Side-chain replacements in a minibinder against a tRNA-specific adenosine deaminase

The target was the tRNA-specific adenosine deaminase of a Marinimicrobia bacterium, from an enzyme family that converts adenosine to inosine in tRNA. The site was a largely helical surface formed by its N-terminal segment and a stretch near its C terminus. The binder was a helical protein of 94 residues.

Target sequence: MDNKEKWMQYALKEAEKALKDDEVPIGAIVVKDDKIIGRGFNKTESLNDCTAHAEVIAITSAANSLEDWRLNDSSMYVTKEPCLMCFGAVINSRISKLYYGLKDPSNGFSAIVNSKKYNCKHLKLVESGILEFDCKYIIQNFFKNKRTKSIK

Starting binder sequence: GKKEILKRIKRLLPILIKLFEEISEKYKGDEKKQFEEIYKEFRKILMKNPDVFPALWRDFSEYIGKNYADSDLALKLSYNVFAKIHDDIEEAQQ

In the starting model, binder helix 3 faced target residues including E5, Q9, F133 and D134, while helix 4 reached Y10, K13, E16, Y137 and K144. All structures and outcomes were computed by prediction, and none was measured in a laboratory. Each round was compared with the baseline, the best design up to that point.

Round 1. Introduced into binder helix 3, R58→L compromised the predicted affinity. The arginine had lain against target E5 and L131 and formed a salt bridge with E5. Leucine could not pair with that acid, but the variant had no reliable placement on the target, so the cause remained uncertain.

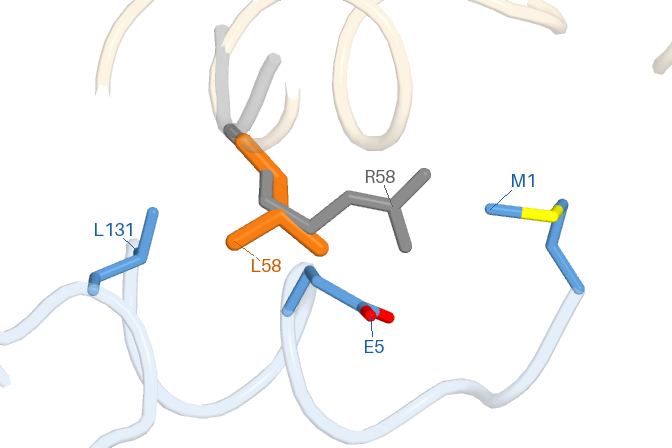
R58→L near target M1, E5 and L131, with the old side chain gray, the new one orange and target residues blue. In every panel, a dashed line is a polar contact in that particular model; a bond that most other predictions lack is treated as absent in the text.

Round 2. Carrying H86→N in helix 4, the binder was predicted to attach far less firmly. Histidine had rested on target Q9 and K13, and the variant could not be positioned with confidence. The smaller, polar amide probably offered too little surface to replace the ring.

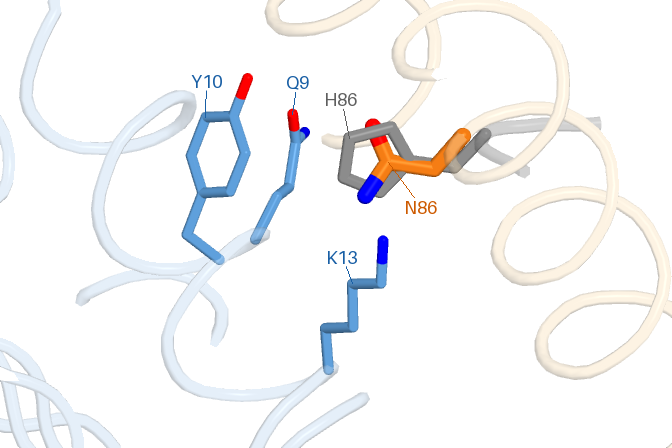
H86→N with target Q9, Y10 and K13.

Round 3. F53→T, placed in helix 3 of the baseline, shifted modelled binding sharply for the worse. Phenylalanine had only grazed target Q9, yet no dependable complex emerged without it. That contact did not explain the loss, and the ring may instead have supported the binder's own fold.

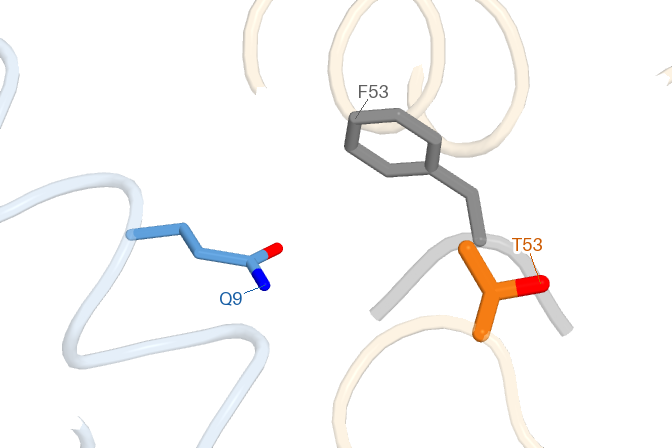
F53→T beside target Q9, with the variant superimposed on the earlier design's pose.

Round 4. With G65→I in helix 3, the computed affinity was severely compromised. Glycine had made only glancing contact with target F133, and the variant's binding mode was unresolved. A bulky, branched side chain may have crowded a point of close approach.

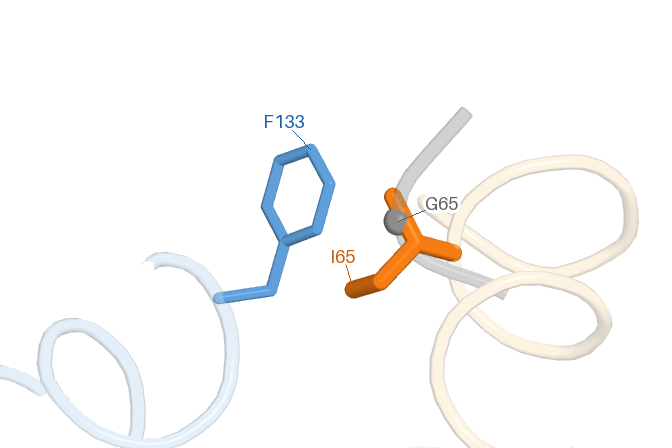
G65→I beside target F133.

Round 5. Bearing S61→F in helix 3, the binder was expected to hold the target less firmly. Serine had formed a hydrogen bond with target D134, which a phenyl ring could not supply. The variant lacked a trustworthy placement, but a large nonpolar group was probably a poor neighbor for that carboxylate.

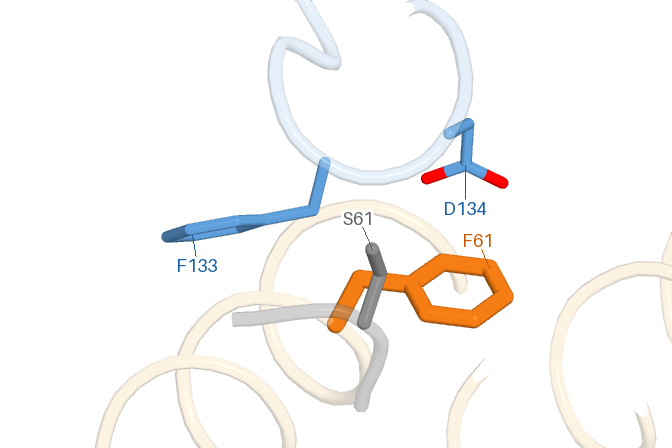
S61→F with target F133 and D134.

Round 6. R58→A, placed in the still unchanged starting design, shifted predicted binding favorably and entered the baseline. Alanine kept contact with target E5 while giving up the salt bridge and the contact with target L131. The charge pair was thus dispensable, which suggested that leucine had suffered in round 1 from its bulk or shape.

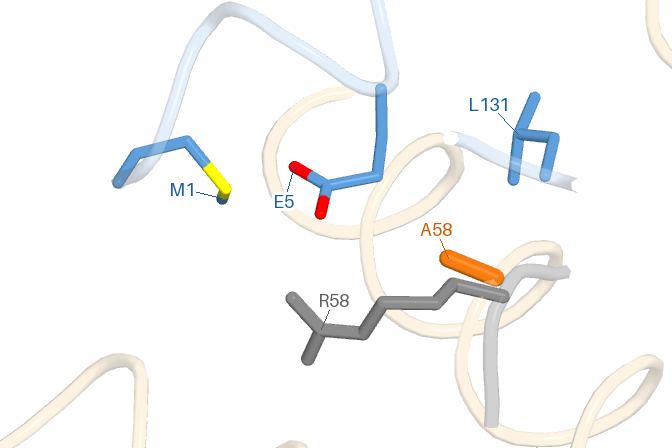
R58→A with target M1, E5 and L131.

Round 7. Introduced together into helix 3, P54→N + G65→V greatly reduced the predicted affinity and were discarded. Proline had rested against target K6, with a backbone hydrogen bond to target Q9, while glycine had skimmed target F133. No convincing complex was obtained. Valine may have crowded the site, as proposed for isoleucine, but the effects of the two replacements could not be separated.

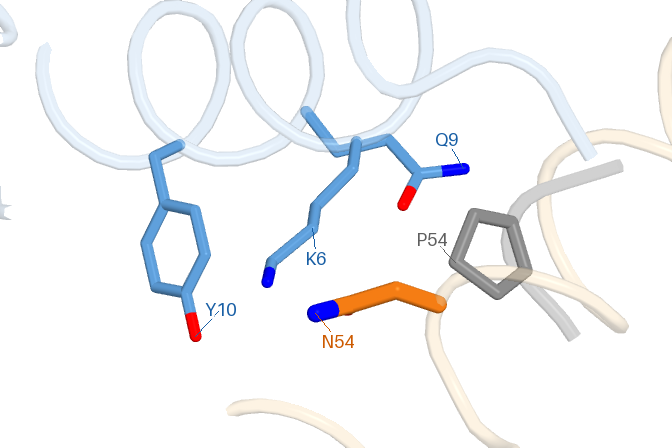
P54→N with target K6, Q9 and Y10.

Round 8. Carrying A83→R in helix 4, the binder was predicted to attach more firmly, and the replacement was kept. Alanine had scarcely reached target E16, whereas arginine lay along target K13 and E16 and formed a salt bridge with the latter. The added reach and complementary charge apparently outweighed the loss of contact between binder H86 and target K13.

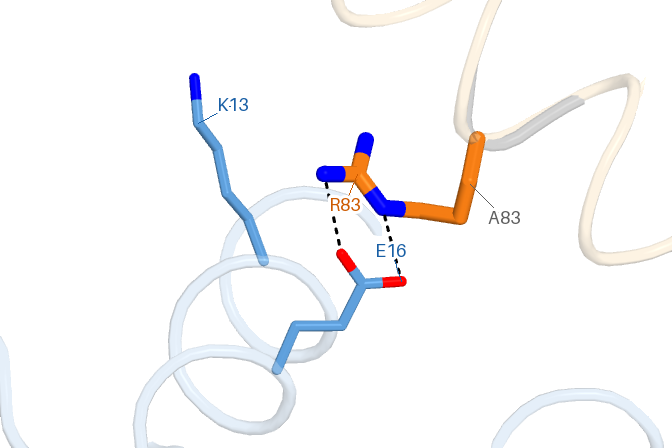
A83→R with target K13 and E16.

Round 9. H86→F moved modelled binding in a favorable direction and joined the baseline. Phenylalanine lay against target Q9 and Y10, as histidine had in the preceding design, and binder K66 gained contact with target F133. A larger, less polar ring plausibly fitted better beside the tyrosine.

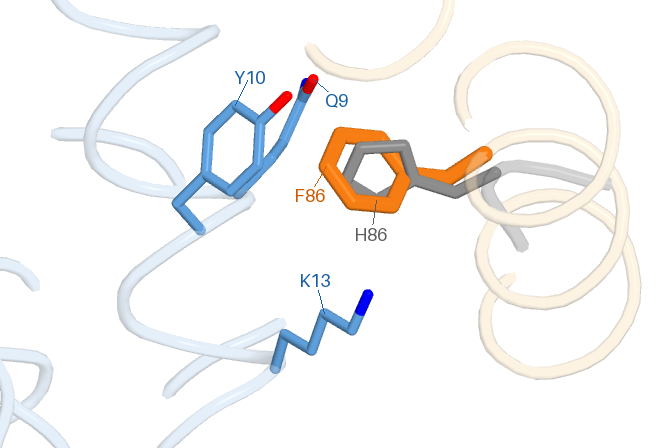
H86→F with target Q9, Y10 and K13.

Round 10. Introduced into helix 3, W57→R severely compromised the computed affinity, and the baseline stood. Tryptophan had spanned target Q9 and D134 and formed a hydrogen bond with D134. Although arginine could in principle pair with that acid, the variant found no reliable placement, perhaps because the flexible side chain did not settle in these surroundings.

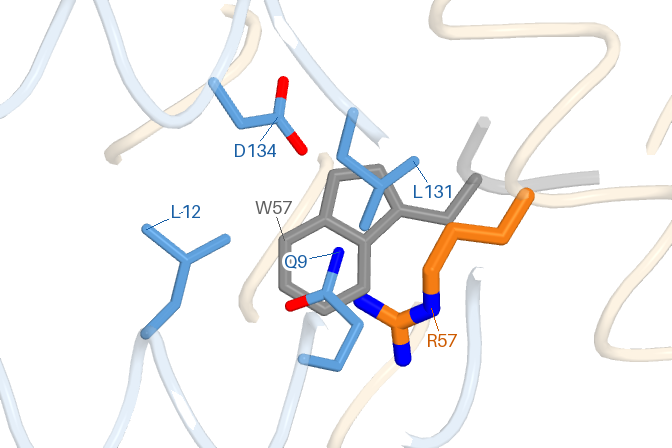
W57→R with target Q9, L12, L131 and D134.

Round 11. With F42→A + W57→R, the binder was expected to attach more firmly, and both replacements were carried forward. In place of the tryptophan contacts, R57 formed a salt bridge with target D134 and both touched and hydrogen-bonded to target Q9. Binder F53 settled against target Q9 and binder F86 against target K13, although binder R83 came near the like charge of K13. Binder P54 lost its backbone bond to Q9, and binder A58 and Y79 parted from target E5 and L12, respectively. Position 42, in binder helix 2, had no lasting target contact before or after, yet it was the only difference from round 10. Removing its ring may have let the helices repack around the arginine, but F42→A was never tested alone.

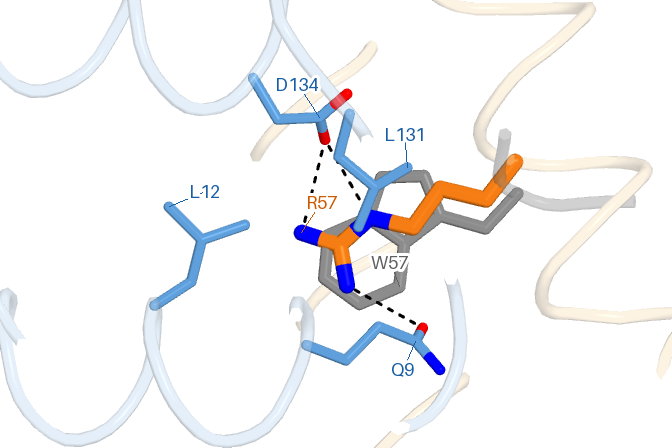
W57→R in the F42→A + W57→R variant, with target Q9, L12, L131 and D134.

Round 12. R83→S left predicted binding about where it was and was not adopted. Serine formed hydrogen bonds with target K13 and E16 in place of the arginine's packing and salt bridge. These bonds, together with removal of a positive charge near K13, may have balanced the loss.

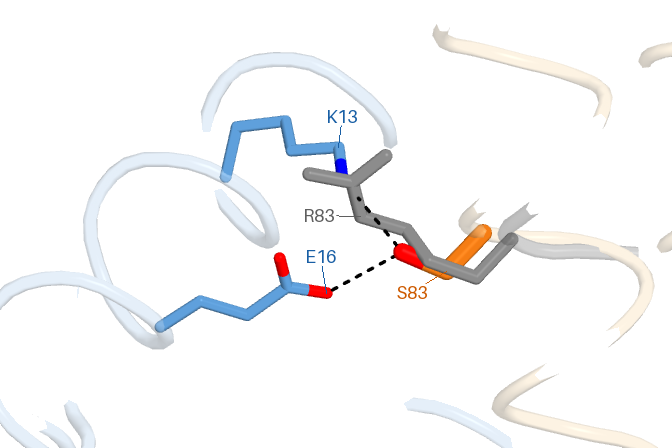
R83→S with target K13 and E16.

Round 13. Introducing F86→I gave a far poorer predicted affinity, so phenylalanine stayed. Its ring had covered target Q9, Y10 and K13, whereas isoleucine reached only Q9, and binder E90 also lost its hydrogen bond and packing with Y10. Hydrophobicity alone seemed insufficient here, and a flat ring appeared to matter, consistent with round 2.

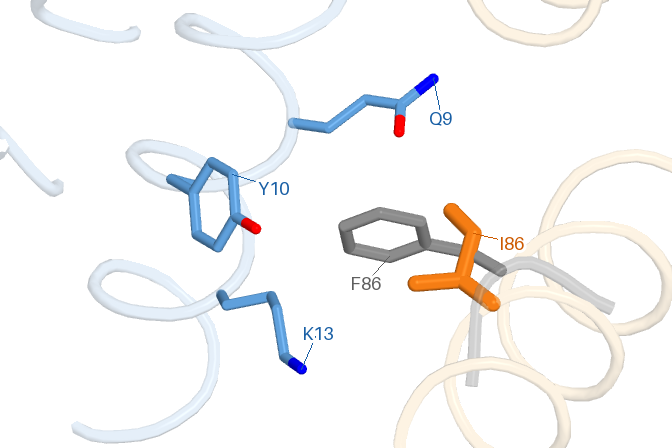
F86→I with target Q9, Y10 and K13.

Round 14. Carrying E90→V in helix 4, the binder was modelled to attach with about equal firmness, and the baseline was retained. Valine preserved the glutamate's packing against target Y10 without its hydrogen bond, while binder R83 ceased to rest on target K13. The hydrogen bond therefore appeared dispensable as long as Y10 stayed covered.

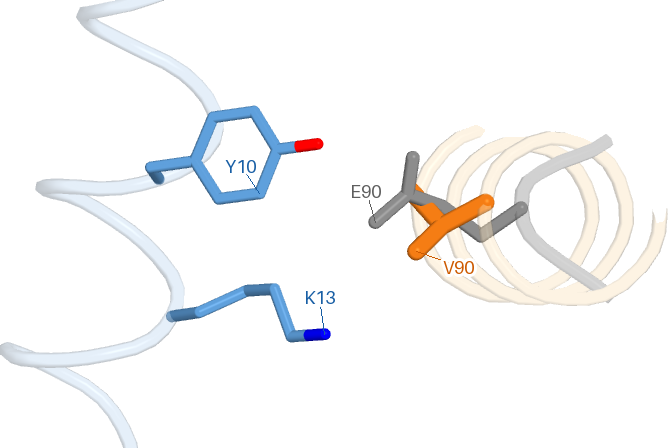
E90→V with target Y10 and K13.

Round 15. D72→E, placed in helix 4, left computed binding essentially unchanged and was not kept. Both acids formed a salt bridge with target K144. The longer glutamate also lay against the lysine, with no evident benefit.

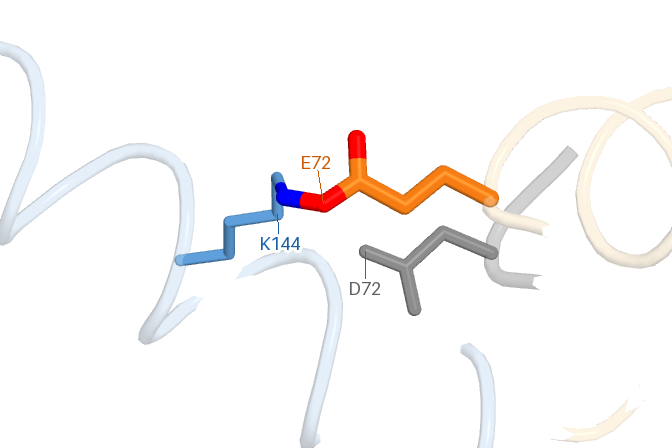
D72→E beside target K144.

The best design was that of round 11, which combined F42→A + W57→R + R58→A + A83→R + H86→F. It was predicted to bind far better than the starting design, and its interface was modelled with confidence.

Final binder sequence: GKKEILKRIKRLLPILIKLFEEISEKYKGDEKKQFEEIYKEARKILMKNPDVFPALRADFSEYIGKNYADSDLALKLSYNVFRKIFDDIEEAQQ

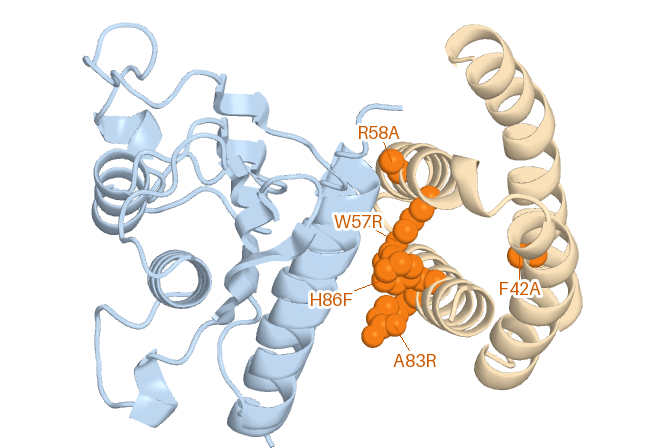
The final complex, with the target pale blue, the binder pale orange and side chains that differ from the start shown as orange spheres.

Overall, the predictions favored an interface carried by binder helices 3 and 4. On helix 4, they favored an aromatic ring at 86 over target Q9, Y10 and K13, and a polar partner for target E16 at 83, either arginine or serine. Either acid at 72 served for target K144, and glutamate or valine at 90 for target Y10. Binder L75, K76 and Y79 lay against target Y137, with Y79 also hydrogen-bonded to target E16, but these positions were never varied.

On helix 3, the predictions favored phenylalanine at 53 and small residues along the contact face: alanine at 58, serine at 61 for target D134, and glycine at 65 beside target F133. Position 57 was suited by a side chain engaging target Q9 and D134, with arginine surpassing tryptophan only alongside alanine at 42. They disfavored threonine at 53, leucine at 58, bulky nonpolar groups at 61 or 65, loss of the ring at 86, and arginine at 57 while binder F42 remained.